Side-chain replacements in a nanobody against a RelE/StbE family toxin

The target was a type II toxin-antitoxin system mRNA interferase of the RelE/StbE family, from the Patescibacteria group. The site was a largely helical surface mixing acidic and hydrophobic side chains, with histidines on an adjoining loop.

Target sequence: MHLRTLTVRLKMSSIKSKRIEFTNLFNKQRDSAPLDVKIAFRDALELFLEHPTHAALRNHTLAGKYAGVHSIDVTADWRALYRKESEQIIFVALGTHAELYG

Starting nanobody: QVQLVESGGALVQPGGSLRLSCAASGFTVRTSIMRWYRQAPGKEREWVAGMYPHLNVTSYEDSVKGRFTISRDDARNTVYLQMNSLKPEDTAVYYCNVNLGGGYWGQGTQVTVSS

Predicted structure:
Amino acid sequence: MHLRTLTVRLKMSSIKSKRIEFTNLFNKQRDSAPLDVKIAFRDALELFLEHPTHAALRNHTLAGKYAGVHSIDVTADWRALYRKESEQIIFVALGTHAELYG
Amino acid sequence: QVQLVESGGALVQPGGSLRLSCAASGFTVRTSIMRWYRQAPGKEREWVAGMYPHLNVTSYEDSVKGRFTISRDDARNTVYLQMNSLKPEDTAVYYCNVNLGGGYWGQGTQVTVSS
């Protein structure tokens, strides 16, 4: 038997699992993004799930009008923004640095 | 038709080295997120290493960083895990994984580190 598909729960940070949610705005922004950005976000999200503090993500909390929001890098120019809550991570925006902060 | 076949697991002494292979078919490893996981007896499966090609990133669980290296051979459509300075706590079944809109796994290969 050489074909096997297994469903395995990922060990999220070894403490607890959180749901990943996307706002309607995020989904619209993702649907409108260039294909290479969509694929890069797939990679960024998958890395985030296993290693949210990995240096390549530059995961950090924003200040000011974005207080309580976190940013991760998707490409050199694109960022994904999320809020962290007790039982879920909610991605709220996807855009270029200029679009989100400019 | 997606298949992952791990090989290379063996019994080795502490301090030894092994290279695991994951032969893939039904998809191209070069552009896919490829990961290694391991599962020790009585424990949950844990992530070990990953390749994230569109980020141009490899990533490692803290306890293996510096000792293990994930790599691939695009021509052979194969992913590797080079494991150096092996310790008894590395004893586990090692699984290769790909995410293609759903998770696919190989059957696993047993690594045992014991004197």

Numbering is sequential along each chain and follows no antibody scheme. All structures and binding effects were computed, and none was measured experimentally.

Initially, the binder's CDR1 residues Ile33 and Arg35 faced the target's Arg42, Asp43, Glu46 and Glu50. CDR2 covered the stretch from the target's Ile39 to Leu47 and reached its histidines, while CDR3 met Glu46. Each round started from the best design so far and was compared with it.

Round 1 combined L55V and S59L in CDR2 and scored far below the starting design. The binder's Leu55 had rested on the target's Asp43, Ala44 and Leu47, and its Ser59 had hydrogen-bonded to His51. No reliable pose emerged, and either replacement could have been responsible.

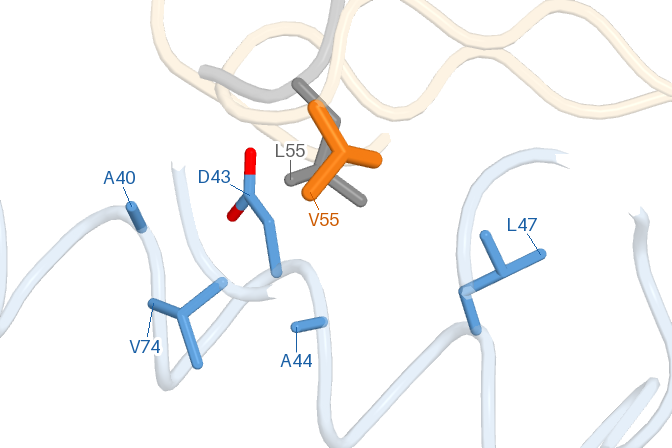
L55V near the target's Asp43, Ala44 and Leu47, with the old side chain gray, the new one orange and target residues blue. Only one of the repeated predictions is pictured each time, with dashes for its possible hydrogen bonds; the text counts only contacts that most of the models share.

Round 2 tried S59W alone, and predicted affinity fell sharply. A small hydroxyl bonded to the target's His51 gave way to a bulky ring, and the complex could not be modelled confidently. Crowding near the histidine loop was a plausible cause.

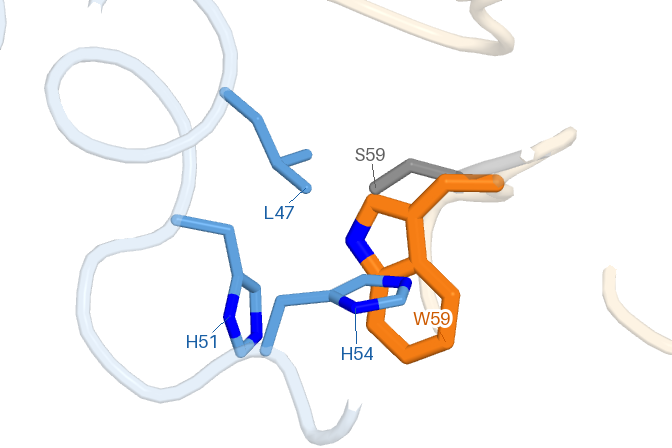
S59W beside the target's Leu47, His51 and His54.

In round 3, Y52D brought a large predicted loss. This CDR2 tyrosine had lain across the target's Asp43, Glu46 and Leu47. The variant had no dependable pose, probably because aspartate removed that broad packing surface and put negative charge among acids.

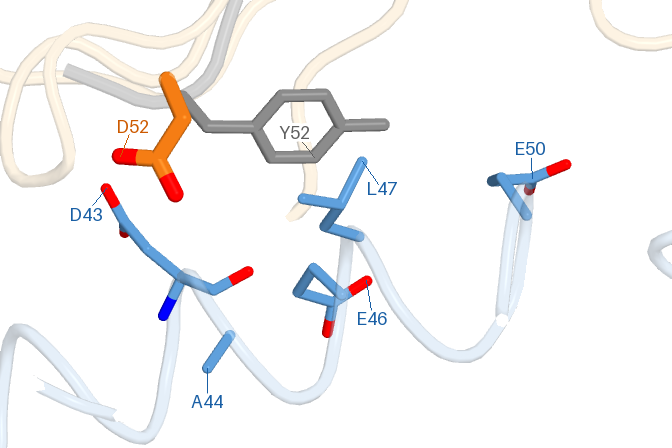
Y52D laid onto the earlier pose, with the target's Asp43, Glu46 and Leu47.

Round 4, P53I, ranked far lower. The binder's Pro53 had only grazed the target's Asp43, so lost contacts hardly explained the uncertain pose that resulted. Proline restricts the backbone and may have held CDR2 in shape.

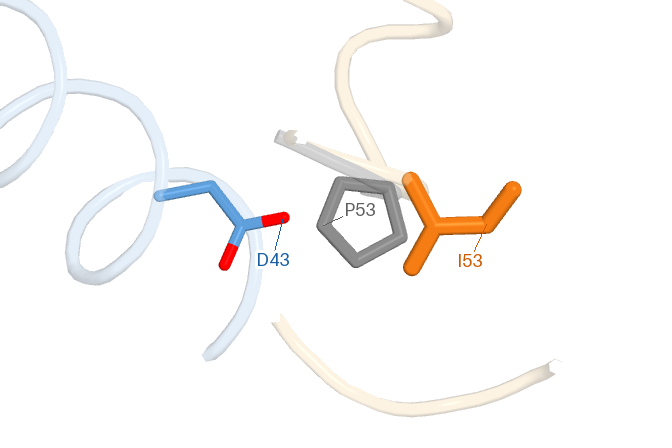
P53I near the target's Asp43.

Round 5 paired L55W with G103D and was computed to be strongly unfavorable. The binder's Leu55 had fitted against the target's Asp43, Ala44 and Leu47, whereas Gly103 in CDR3 had no stable partner. With no trustworthy pose, added bulk and added charge could not be told apart.

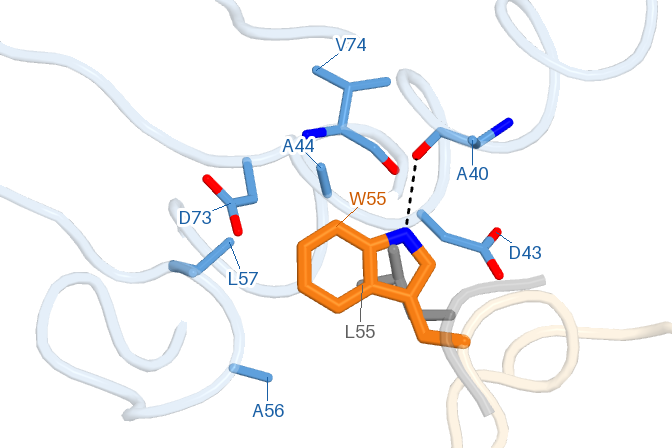
L55W among the target's Ala40, Asp43, Ala44 and Val74.

Round 6 made the CDR2 replacement V57I, which scored below the starting design. Valine had touched the target's Leu47 and His54, but isoleucine kept only Leu47. The binder's Ser59 lost its bond to His51, and Arg35 traded a hydrogen bond to the Glu46 backbone for a salt bridge with Glu50. The extra carbon apparently disturbed the surrounding fit.

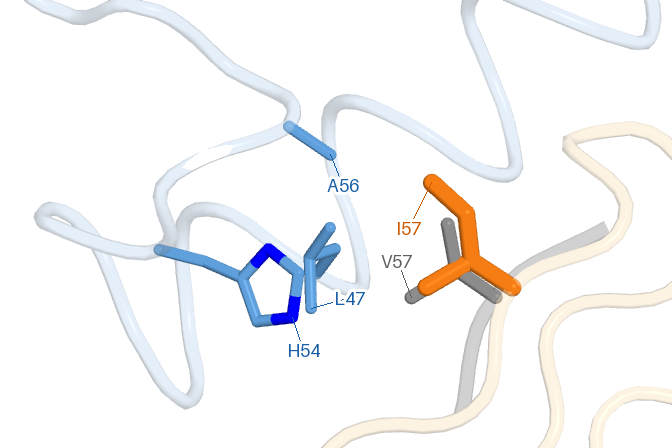
V57I with the target's Leu47, His54 and Ala56.

With I33R in round 7, predicted affinity fell. Isoleucine had packed against the target's Arg42, Asp43 and Glu46. Arginine formed a salt bridge with Asp43 but sat close to the positive Arg42, and repulsion may have outweighed the gain. The pose shifted, and the binder's Arg35 made the same trade as in round 6.

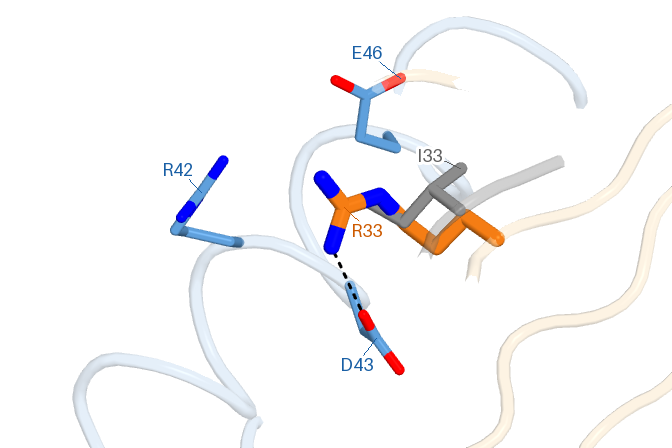
I33R beside the target's Arg42, Asp43 and Glu46.

Round 8 tested I33T and gave a large predicted loss. No convincing pose was found. Threonine is smaller and more polar than isoleucine, and probably covered the target's Arg42, Asp43 and Glu46 less well.

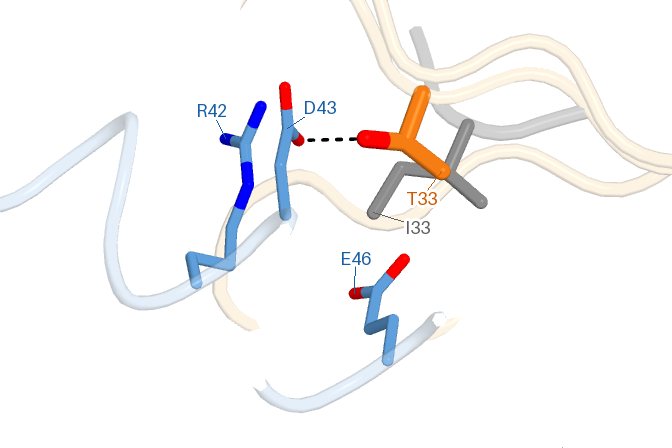
I33T with the target's Arg42, Asp43 and Glu46.

Round 9, N99H in CDR3, scored above the starting design and became the best design so far. Asparagine had hydrogen-bonded to the target's Glu46, whereas histidine packed against it. The ring may have offered a broader surface while remaining polar enough for a carboxylate neighbor.

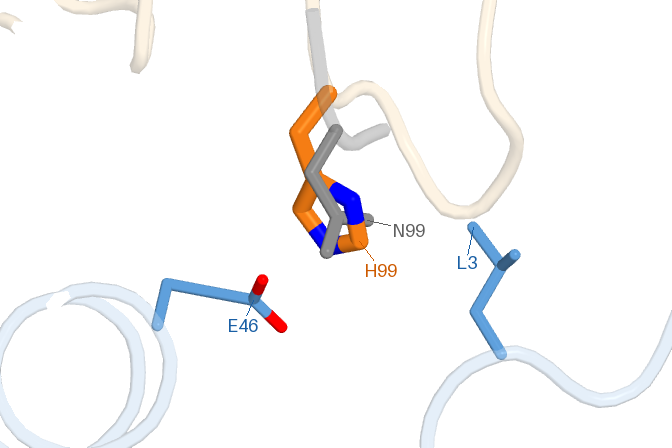
N99H with the target's Glu46 and Leu3.

In round 10, I33F ranked far lower than the N99H design. The aromatic ring yielded no reliable pose against the target's Arg42, Asp43 and Glu46. Together with the arginine and threonine results, this suggested that the spot needed isoleucine's shape as well as its hydrophobicity.

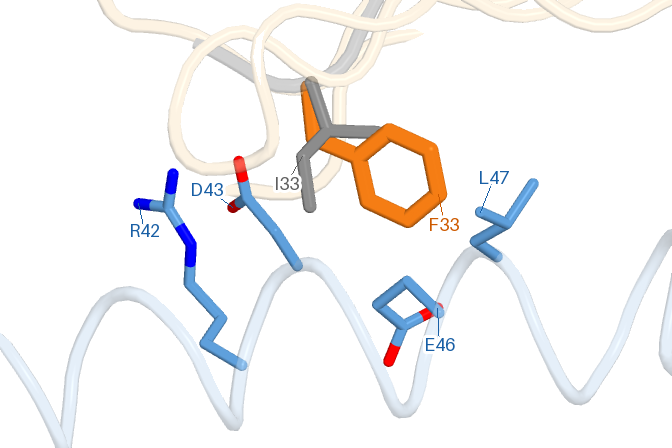
I33F laid onto the earlier pose, with the target's Arg42, Asp43 and Glu46.

Round 11 joined S59A with G103Y for a predicted gain, and both were carried forward. The binder's Ala59 gave up the bond to the target's His51 and merely brushed Leu47 and His54. Tyr103 both packed against and hydrogen-bonded to Glu46, which glycine had not engaged. As the pose shifted, Arg35 also packed onto Glu46, while the binder's His54 and Val57 lost some contacts. This round alone could not divide the credit.

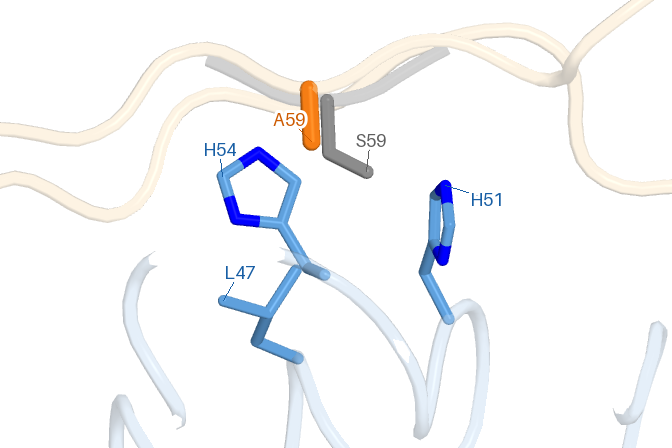
S59A near the target's Leu47, His51 and His54.

Round 12 introduced Y52K, and predicted affinity fell steeply. Lysine might have complemented the target's Asp43 and Glu46, yet the pose became uncertain. Since both charges had now fared badly here, the tyrosine's flat packing over those acids and Leu47 seemed to matter more.

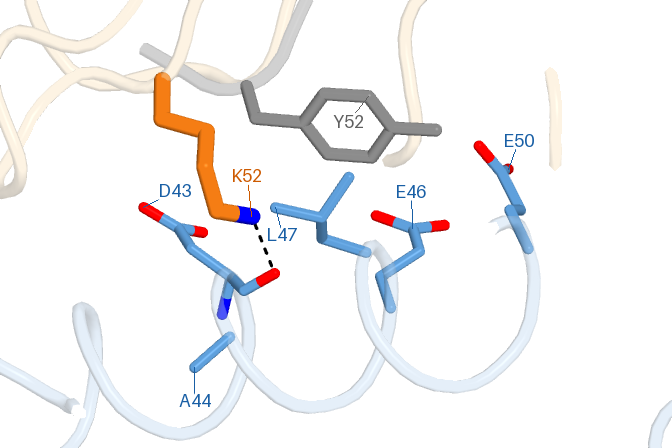
Y52K among the target's Asp43, Glu46, Leu47 and Glu50.

Round 13, L55K, was computed to be unfavorable. Leucine had covered the target's Asp43, Ala44 and Leu47, with a backbone hydrogen bond to Asp43. In the shifted pose, lysine only skimmed Ala56 and Val74. New contacts from the binder's His54 and Thr58 apparently did not repay the loss of that nonpolar packing.

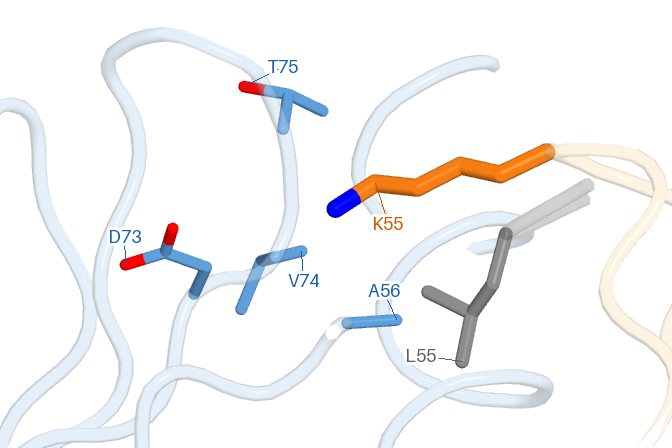
L55K with the old binder laid onto the new pose, near the target's Ala56 and Val74.

Round 14 restored serine through A59S and scored below the best design so far. The hydrogen bond to the target's His51 returned, as did packing by the binder's Val57, but Tyr103 no longer packed against Glu46. Alanine thus contributed in its own right, perhaps by letting the binder settle toward Glu46.

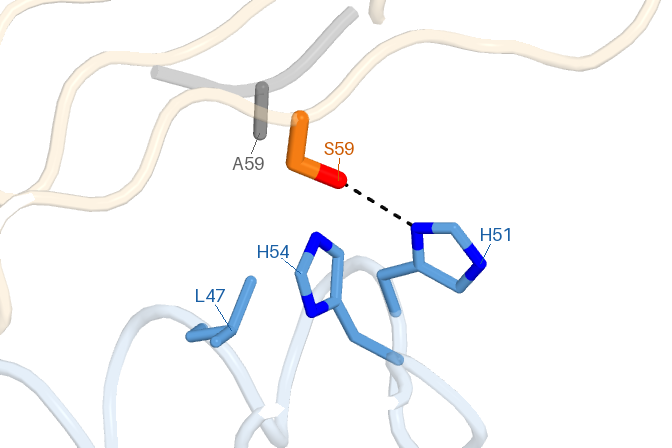
A59S beside the target's Leu47, His51 and His54.

Round 15 combined R35Y and A59D and ranked lower. The binder's Arg35 had held the target's Glu46 through a salt bridge, packing and a bond to its backbone; tyrosine offered only hydrogen bonding. Asp59 bonded to His51 and packed against the target's Leu47 and His54. The pose moved, the binder's Tyr37 let go of Glu50, and Tyr103 lost its packing.

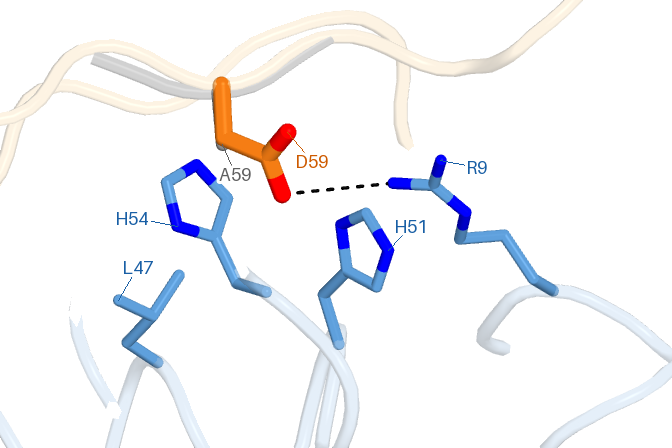
A59D with the old binder laid onto the new pose, near the target's Leu47, His51 and His54.

Round 16 took R35Y alone and produced a large predicted loss. The salt bridge to the target's Glu46 again disappeared, along with packing by the binder's Tyr37 and Tyr103, although the shifted pose gained contacts elsewhere. Arginine's charge and reach therefore appeared central, and Asp59 had probably softened the previous round's loss.

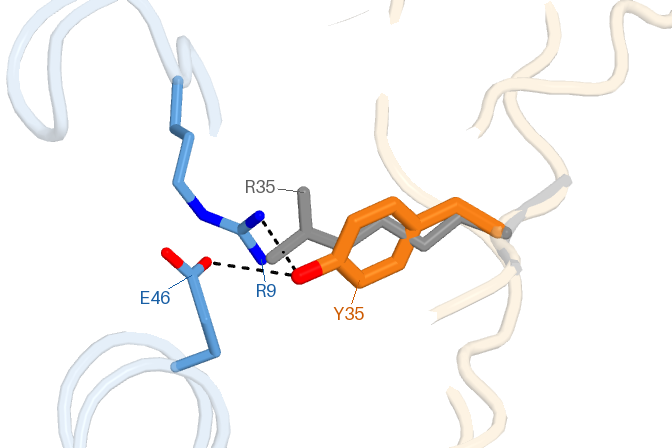
R35Y with the old binder laid onto the new pose, near the target's Glu46 and Arg9.

In round 17, Y52W with L55Y scored far below the best design so far. Both original side chains had packed against the target's Asp43 and Leu47. Enlarging them together left no credible pose, possibly through crowding, though neither could be blamed individually.

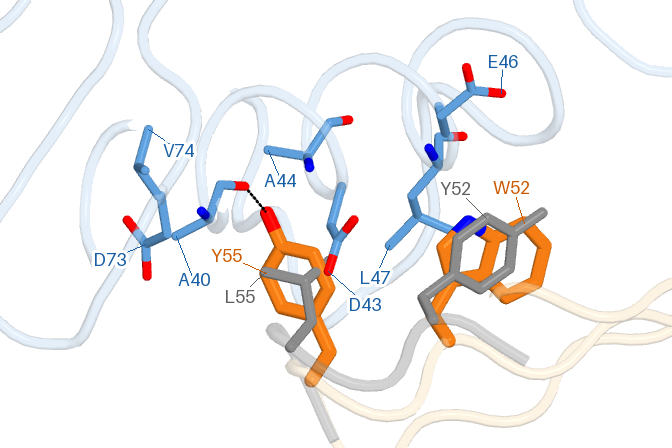
Y52W and L55Y around the target's Asp43, Ala44, Glu46 and Leu47.

Round 18 made H54A in CDR2, and predicted affinity rose, so the replacement was kept. The binder's histidine had packed against the target's Ile39 and Asp43 and bonded to Asp43 through both side chain and backbone. Alanine retained the packing and backbone bond and added Ala40, although the binder's Leu55 lost its backbone bond. A methyl group may have nestled more easily against this nonpolar part of the helix.

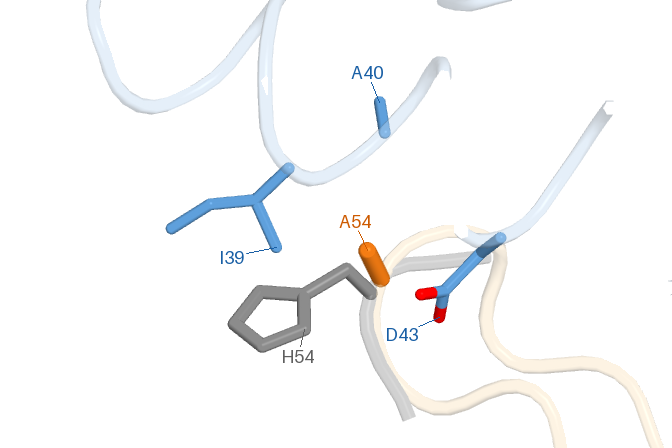
H54A against the target's Ile39, Ala40 and Asp43.

Round 19, T58V, ranked about level with the best design so far and was not kept. Both threonine and valine made only glancing contact with the target's His54, so exchanging a hydroxyl for a methyl group probably altered little at the interface.

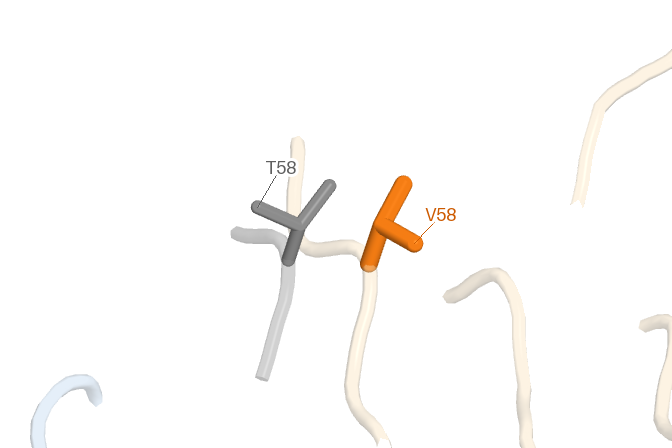
T58V, with no target residue close enough to be drawn.

The best design overall came from round 18 and carried H54A, S59A, N99H and G103Y. It scored far above the starting nanobody and had a confidently predicted interface.

Final nanobody: QVQLVESGGALVQPGGSLRLSCAASGFTVRTSIMRWYRQAPGKEREWVAGMYPALNVTAYEDSVKGRFTISRDDARNTVYLQMNSLKPEDTAVYYCNVHLGGYYWGQGTQVTVSS

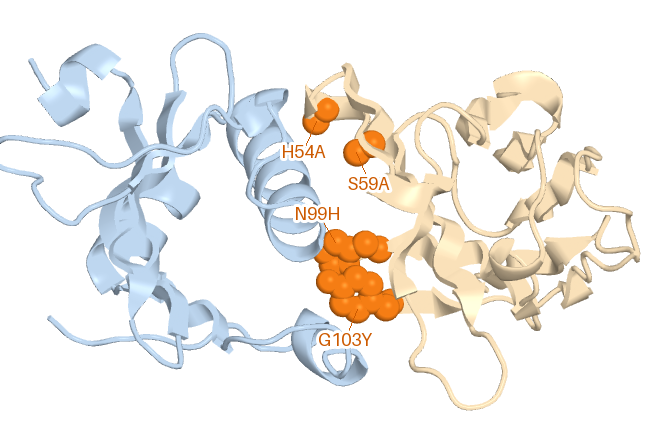
The whole final complex, with the target pale blue, the binder pale orange and side chains that differ from the start shown as orange spheres.

The predictions favored a binder that surrounded the target's Glu46, with Arg35 supplying a salt bridge and His99 and Tyr103 each packing and hydrogen-bonding in the final model. They also favored isoleucine at binder position 33, tyrosine at 52 and leucine at 55, covering the helix from Arg42 to Leu47. At the edges, the backbone of the binder's Thr31 bonded to Arg42, and framework residues Tyr37 and Trp47 met Glu50, with Trp47 also reaching His51; these three were never varied. Alanine was preferred at binder positions 54 and 59, and Pro53 and Val57 were best left alone.

The changes to avoid, by these predictions, were charges at binder positions 33, 52 and 55, large rings at 33 and 59, and loss of Arg35. An added hydrogen bond or salt bridge was not enough when it disturbed the fit around the target's helix.